# Reading a nanobody interface, substitution by substitution

How does a binder cover a greasy surface without stranding the polar groups around it? The target here, a YgjP-like metallopeptidase domain-containing protein, poses that problem across a mostly helical site where hydrocarbon and aromatic side chains lie among glutamines and charged residues. Burying the first kind is generally favorable, while burying the second costs water contacts that need replacing.

All structures and binding outcomes here are model predictions, and experiments might show something different.

Target sequence: MDTLRYLTGYPPAVLEQVRALIAQDKLGAVLAQRYPERHTVRTDRQLYDYVKEMKERYMRSSPTLHKAIYDNHLQVVKHALGTHTAISRVHGSRLKASREIRIAAIFRDAPAPFLQMIVAHELAHLKEPEHDKAFYQLCHHMAPDYHQLEFDLRLYLTQLALSPRD

Starting nanobody: QVQLQESGGGLVQPGGSLRLSCAASGSSISGDLIGWYRQAPGKQRELVAAILRMFVTYYADSVKGRFTISRDNAKNTVYLQMNSLKPEDTAVYYCTAFELRYRKTYWGQGTQVTVSS

Predicted structure:
């Protein structure tokens, strides 16, 4: 199951079918064809601008965000895309406290829709700390087809873990 | 809730063909992952074919080249075209659909395929 760690919590039949599809070595090509769009958000400053623009468009009443960075040590997913988020960082945020969002560095080179999806995920936590209906409605509002993007991201990460370039 | 209804099973001679259908109702199958399984008497259920989206397919070695899985999104239906049938293909065939939003797998009731001379 370590090879399918990004699919933890999915039904056994899904894991079996995904494992069978991976064995044919075709999943990577399909994901590349489906998600050809690249992004130019390379630096932390560019990431901050990207996150701030999305926040201002969709979350007008949300708390002020001071910082967004790519983090080389951040694990992308443990269960439900568990990351070090601004919400976990901002507890006790009252006066001049710094709020920040940390994005795993793997998203710097990921297809653009996956960056959009993970940023939407982290921004939604500024208003909705739990993964409930309100949380997913906000995610879907910011990133259309959010649930499909989440599943495809997990497939993408699985494929990367199975095909290291070194 | 998603409900799956298989059809198209039956009795056929070796070398014959059948087309199984799996029609989904109740909710859209938001996940792109659809599978066909079969279970012969006294055996474990085995994965026969799977399709991710419209075009990434898996086939078990025992059916490769003879079976084709396909999907018609307009009809919310998945098909399994079975050609050159052998007695070893005799089983109850089940379709499955993965519902993406709630991370649930749904199963049809099964349809019997019997290949006998």
């Amino acid at each position: 199951m370590d090879t399918l760690r990004y699919l933890t919590g999915y039904p056994p039949a899904v894991l079996e079918q995904v494992r069978a599809l991976i064995a044919q070595d075709k999943l990577g090509a399909v994901l590349a064809q489906r998600y050809p769009e690249r992004h130019t958000v390379r630096t932390d400053r560019q990431l901050y601008d990207y996150v701030k623009e999305m926040k201002e468009r969709y979350m007008r009443s949300s708390p002020t965000l001071h910082k967004a960075i790519y983090d080389n040590h951040l694990q992308v997913v443990k269960h439900a895309l568990g990351t070090h988020t601004a919400i976990s960082r901002v507890h006790g945020s009252r006066l001049k406290a710094s709020r920040e969002i940390r994005i795993a560095a793997i998203f710097r080179d990921a297809p653009a829709p996956f960056l959009q999806m993970i940023v939407a995920h982290e921004l939604a936590h500024l208003k909705e700390p739990e993964h409930d209906k309100a949380f997913y409605q906000l995610c879907h509002h910011m990133a259309p087809d959010y649930h499909q993007l989440e599943f495809d991201l997990r497939l993408y990460l699985t494929q990367l873990a199975l095909s290291p370039r070194d | 809730q998603v409900q799956l209804q298989e059809s198209g099973g039956g009795l056929v001679q070796p070398g014959g063909s059948l087309r199984l259908s799996c029609a989904a109702s109740g909710s859209s199958i938001s996940g792109d992952l659809i599978g066909w399984y079969r279970q012969a008497p006294g055996k474990q259920r085995e994965l026969v074919a799977a399709i991710l989206r419209m075009f990434v397919t898996y086939y078990a070695d025992s059916v490769k080249g003879r079976f084709t899985i396909s999907r018609d999104n307009a009809k919310n239906t998945v098909y399994l075209q079975m050609n050159s049938l052998k007695p070893e293909d005799t089983a109850v065939y089940y379709c499955t659909a993965f519902e993406l939003r709630y991370r649930k797998t749904y199963w049809g009731q099964g349809t019997q395929v019997t290949v006998s001379s």

Residues are numbered sequentially along each chain, not by an antibody scheme. Substitutions are always in the binder, and each variant is built from and compared with the running best, initially the starting nanobody.

## S30D + L100E + T105R

Binder S30 grazes target Q148, L100 lies against target H147, Q148 and F151, and T105 rests on target P11. What happens when all three become charged?

Result: This variant is predicted to bind much more weakly, and the starting design stays. No reliable binding arrangement emerges, so there are no new contacts to read. Charge beside the rings of target F151 and P11 may be costly, but no single substitution can be blamed.

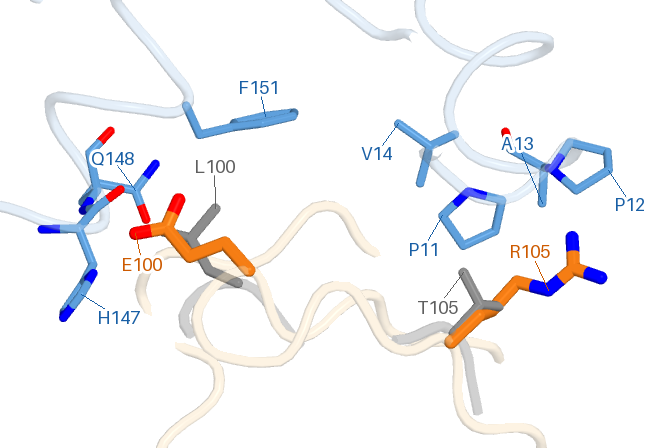
L100E and T105R near target P11, H147, Q148 and F151, with old side chains gray, new ones orange and target residues blue. The close-ups each come from a single predicted structure, whose polar contacts are dashed; the text counts only contacts that most of the models share.

## V56A

Binder V56, in CDR2, touches target V30. What does trimming it to a methyl group do?

Result: Tighter binding is predicted, and V56A enters the running best. Alanine keeps the contact with target V30 and adds one with K26. The smaller side chain probably lets the loop settle closer to the target.

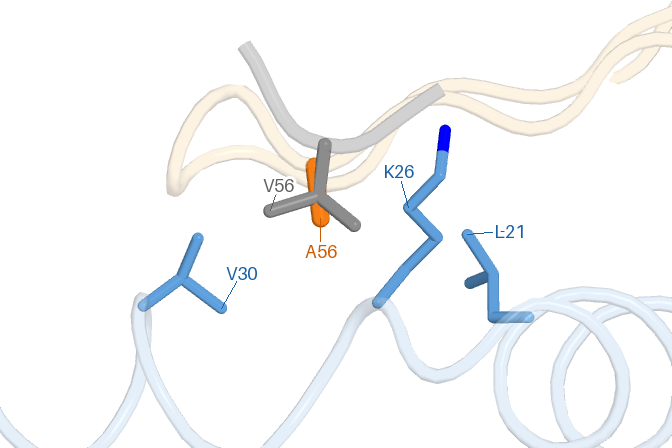
V56A with target L21, K26 and V30.

## R53F + F98L + L100T

Binder R53 touches target Q148 and sits near the similarly charged R34. Binder F98 covers target Y10, P11, V14 and F151, while L100 now meets Q148 and F151. How does reshaping all three affect binding?

Result: Predicted binding is about the same, so nothing is carried forward. F53 lies against target V30, L31, R34 and D152. L98 keeps its partners except P11, and T100 touches H147, Q148 and F151. Each substitution may be tolerated, or gains may offset losses.

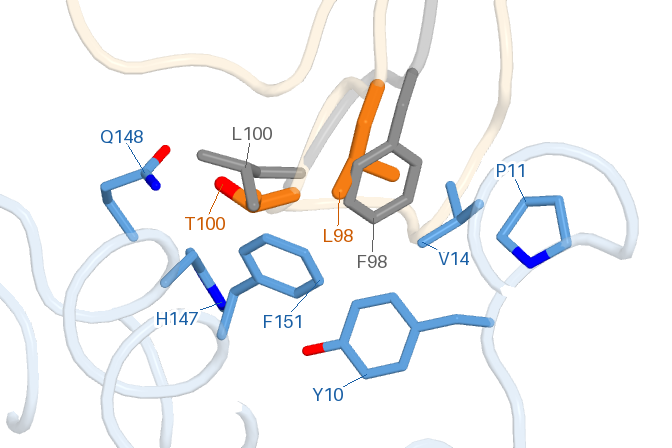
F98L and L100T beside target Y10, P11, V14, H147, Q148 and F151.

## L33E

Binder L33, in CDR1, sits against target V14 and Q17. How does a carboxylate fare between a nonpolar neighbor and a polar one?

Result: The variant is predicted to bind far more weakly and is dropped. E33 only brushes target V14 and Q148, and binder Y37 loses its hydrogen bonds to target E16 and Q17. The likely explanation is that a poorly compensated charge replaces hydrophobic packing and unsettles the neighboring polar contacts.

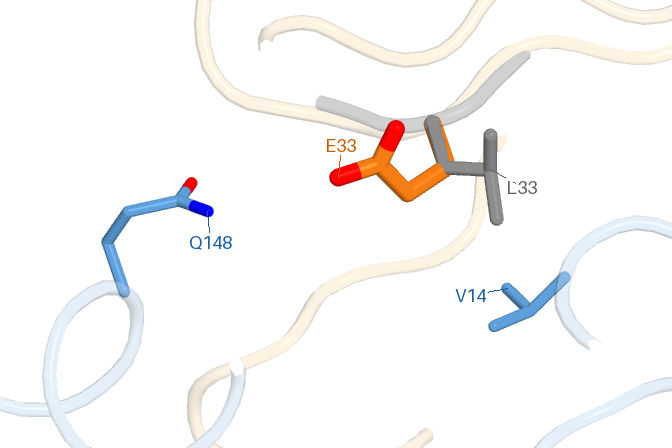
L33E with target V14 and Q148, the old binder overlaid on the new pose.

## G31S + L52A + R103K

Binder G31 skims target Q148, and L52 contacts target L155. Binder R103 lies on target Y10 and forms a salt bridge with E150, close to R154. What follows from adding a serine, shortening the leucine and exchanging one positive group for another?

Result: Predicted binding is much weaker, and the running best stands. S31 and K103 reproduce the old contacts, but A52 leaves target L155 and just reaches Q17. The binder shifts, and its Y37 loses hold of target E16. Lost leucine bulk is a plausible cause, though it is not tested alone.

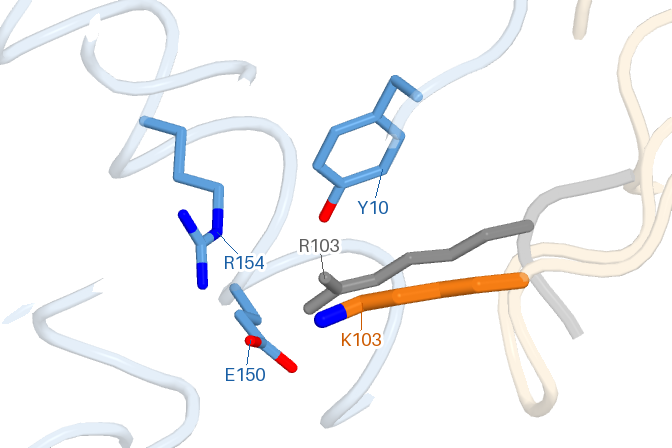
R103K with target Y10, E150 and R154.

## R53T

Binder R53 still touches target Q148 near the positive R34. What does a short, neutral threonine do here?

Result: This variant is predicted to bind much more weakly and is not kept. T53 makes only glancing contact with target F151, D152 and L155. Elsewhere, binder L33 loses target Q17 and binder Y58 loses target L21. Removing the like charge is evidently not enough; a short, branched residue may support this loop poorly.

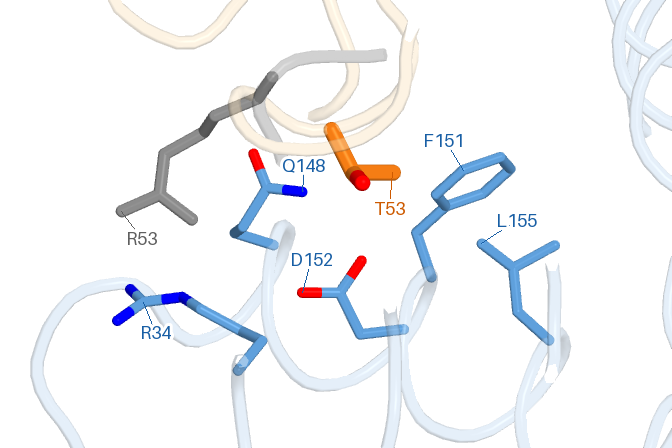
R53T among target R34, Q148, F151, D152 and L155.

## T57N + Y58F + L100H

The backbone of binder T57 hydrogen-bonds to target K26. Binder Y58 contacts target A20, L21 and Q24, and L100 contacts Q148 and F151. What comes of redistributing polar groups across these positions?

Result: Much weaker binding is predicted, so the running best is unchanged. N57 keeps the backbone bond, and F58 loses target L21. H100 touches target H147, Q148 and F151 and even hydrogen-bonds to Q148. The contacts do not explain so large a decline, and a new hydrogen bond clearly guarantees nothing.

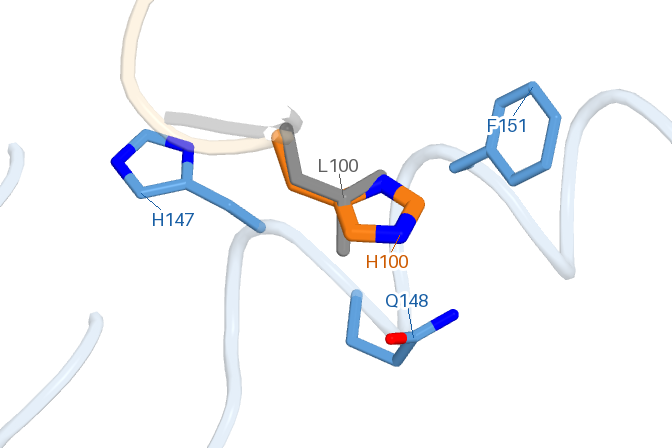
L100H beside target H147, Q148 and F151.

## T105V

Binder T105, in CDR3, rests on target P11 and A13. What is the effect of exchanging its hydroxyl for a methyl?

Result: Predicted binding hardly changes, and the substitution is not adopted. Valine has much the same shape and touches the same residues, suggesting that the hydroxyl matters little.

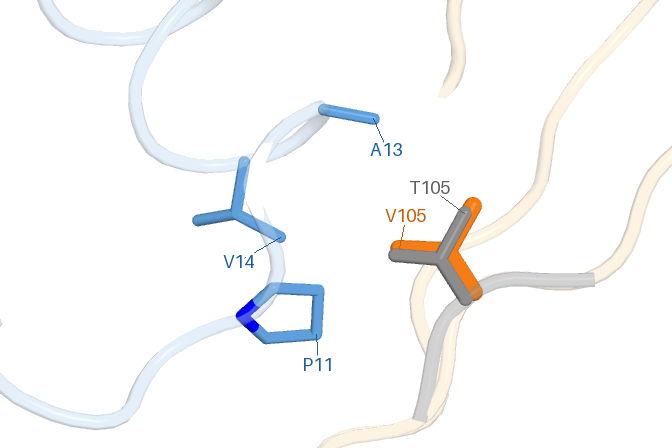
T105V with target P11, A13 and V14.

## Y58A + F98L + T105V

Binder Y58 spans target A20, L21 and Q24; F98 covers Y10, P11, V14 and F151; and T105 meets P11 and A13. How does the interface respond when both aromatics shrink and the threonine becomes valine?

Result: The variant is predicted to bind more tightly and becomes the running best, carrying all three substitutions forward. A58 keeps target A20 and L21, L98 keeps Y10, V14 and F151, and V105 keeps P11 and A13. Binder L52 gains target F151, while binder R53 is no longer near target R34.

Less bulk may allow a closer fit. Y58A is a tempting explanation because the other substitutions appeared in neutral variants, but it is never isolated.

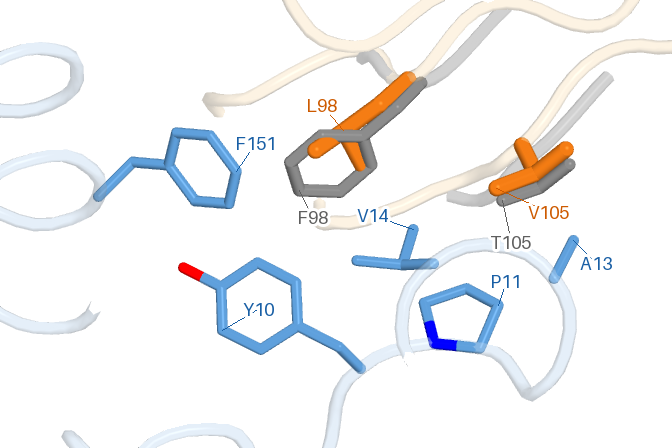
F98L and T105V against target Y10, P11, A13, V14 and F151.

## R53K

In the new running best, binder R53 only grazes target Q148. Does it matter which long, positive side chain sits here?

Result: The variant is predicted to bind about as tightly, and arginine stays. Lysine makes the same faint contact, so arginine's particular head group appears dispensable in this setting.

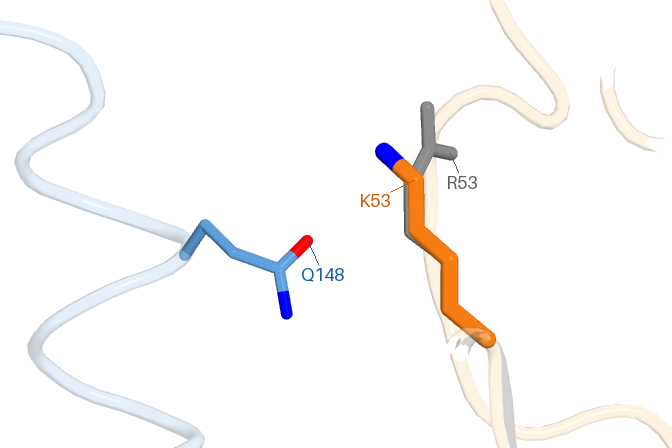
R53K near target Q148.

## L100R

Binder L100 lies against target H147, Q148 and F151. What does a longer side chain with a charged tip do there?

Result: Binding is predicted to be weaker, and leucine remains. R100 keeps target H147 and Q148 but loses F151, as does binder L52. Arginine probably turns toward water and leaves that ring less well covered.

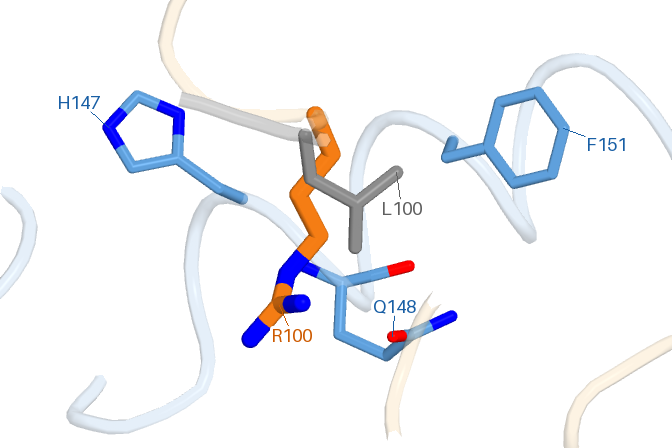
L100R with target H147, Q148 and F151.

## D32E + R53L + R101K

Binder D32 hydrogen-bonds to target Q148 and touches F151, near the similarly charged D152. Binder R53 brushes target Q148, and R101 contacts H147. How do two charge-preserving swaps and a leucine combine?

Result: This variant is predicted to bind more weakly and is set aside. E32 finds no stable partner, L53 reaches target V30 and R34, and K101 keeps H147. Binder M54 loses target V30 and L31, and binder L52 loses F151. Glutamate may be too long for aspartate's role, or L53 may displace its neighbor; the variant cannot separate these explanations.

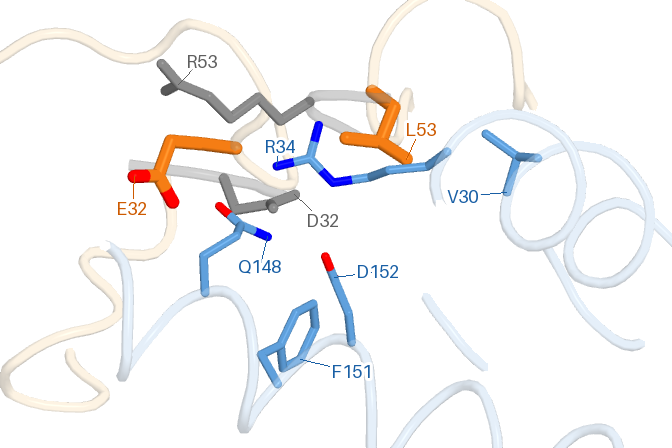
D32E and R53L near target V30, R34, Q148, F151 and D152.

## T96Y

Binder T96 hydrogen-bonds to target Q17. What happens when the hydroxyl is carried on an aromatic ring instead?

Result: Far weaker binding is predicted, and threonine stays. Y96 both hydrogen-bonds to target Q17 and presses against it, and binder R53 gains a salt bridge with target D152. However, binder D32 loses target Q148 and F151. The ring probably needs more room than is available, disturbing the fit elsewhere.

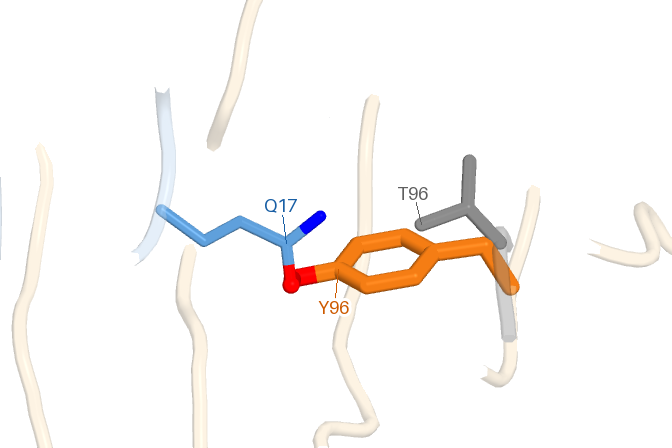
T96Y beside target Q17.

## A58V + Y59F + T96L

Binder A58 touches target A20 and L21, the backbone of Y59 hydrogen-bonds to target Q24, and T96 bonds to Q17. What does making all three more hydrophobic do?

Result: The variant is predicted to bind much more weakly and is discarded. V58 adds target Q24, and F59 preserves the backbone bond. L96 cannot hydrogen-bond through its side chain and only skims target A13 and Q17, while binder Y37 loses its bond to target E16. As with tyrosine, extra bulk at 96 may be at fault, although the other substitutions could contribute.

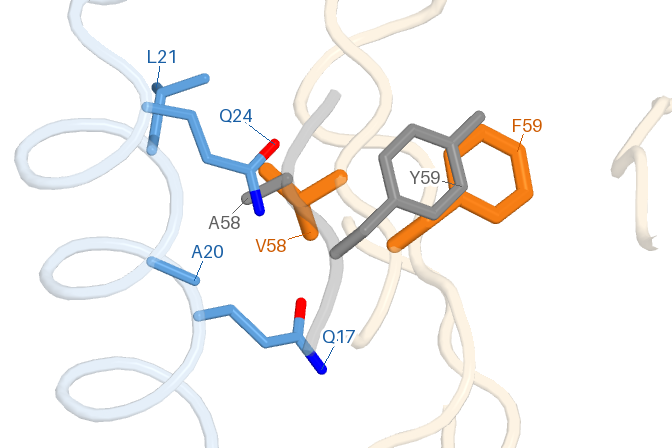
A58V and Y59F with target Q17, A20, L21 and Q24.

## L33M + Y59R + L98I

Binder L33 meets target V14 and Q17, Y59 bonds through its backbone to Q24, and L98 contacts Y10, V14 and F151. How do two changes of hydrophobic shape and an added charge play out?

Result: Predicted binding weakens sharply, leaving the running best in place. M33 adds target F151, and R59 keeps the backbone bond. I98 touches target A13 and V14 but loses Y10 and F151, and binder D32 loses Q148 and F151. Isoleucine's earlier branch may suit this aromatic patch poorly, though its effect is not isolated.

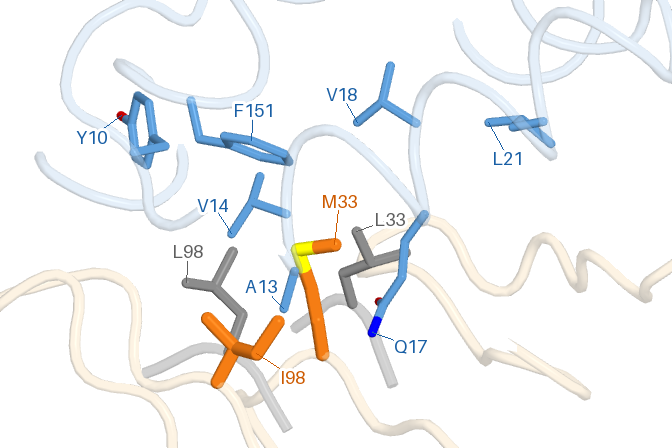
L33M and L98I among target Y10, A13, V14, Q17, V18, L21 and F151.

## G35R + A58V + L98I

Binder G35 lightly touches target Q17, A58 rests on A20 and L21, and L98 meets Y10, V14 and F151. What happens when glycine becomes arginine alongside two branched replacements?

Result: This variant is predicted to bind far more weakly and is not kept. No dependable pose is found. Arginine may crowd target Q17, but both other substitutions also appeared in much weaker variants, so the cause stays open.

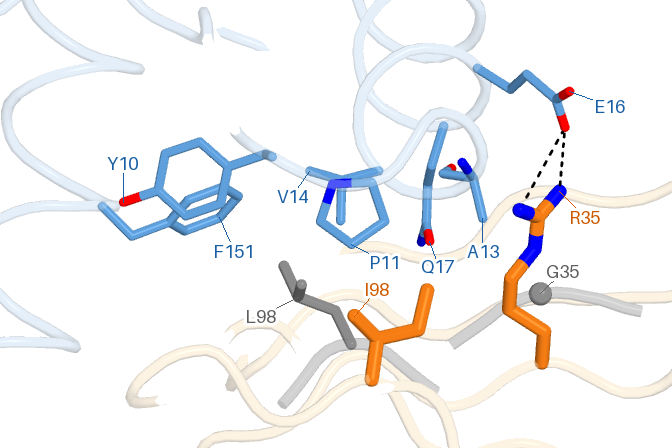
L98I and G35R near target Y10, P11, A13, V14, E16, Q17 and F151.

## The overall best design

The best design carries V56A + Y58A + F98L + T105V. It is predicted to bind much more tightly than the starting nanobody, with a confidently modelled interface.

Final nanobody: QVQLQESGGGLVQPGGSLRLSCAASGSSISGDLIGWYRQAPGKQRELVAAILRMFATAYADSVKGRFTISRDNAKNTVYLQMNSLKPEDTAVYYCTALELRYRKVYWGQGTQVTVSS

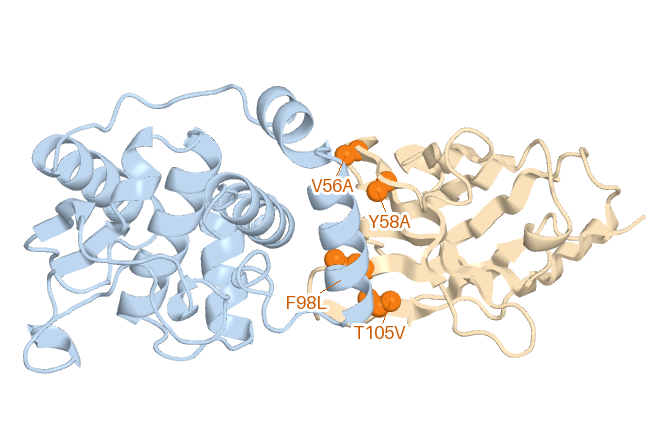
The whole final complex, with the target pale blue, the binder pale orange and side chains that differ from the start as orange spheres.

## What this target wants

The predictions favor a hydrophobic center of moderately sized side chains. Binder L33 covers target V14, L52 meets L21, F151 and L155, L98 meets Y10, V14 and F151, and L100 also covers F151. Binder M54 extends the patch to target V30 and L31.

Along the target's A20 to V30 stretch, small residues are favored: alanine at binder 56 and, less certainly, at 58. The backbones of binder 57 and 59 supply the hydrogen bonds there. Threonine and valine both suit binder 105.

The favored polar contacts link binder Y37 to target E16 and Q17, binder T96 to Q17, binder D32 to Q148, and binder R103 to E150. Binder 53 accepts arginine or lysine.

The predictions argue against glutamate at binder 33, arginine at 100, threonine at 53 and tyrosine at 96. Combined variants also cast doubt on shrinking 52, lengthening 32, enlarging 35 and placing isoleucine at 98. Above all, they favor preserving the overall fit, since several variants gain a local contact yet are predicted to bind more weakly.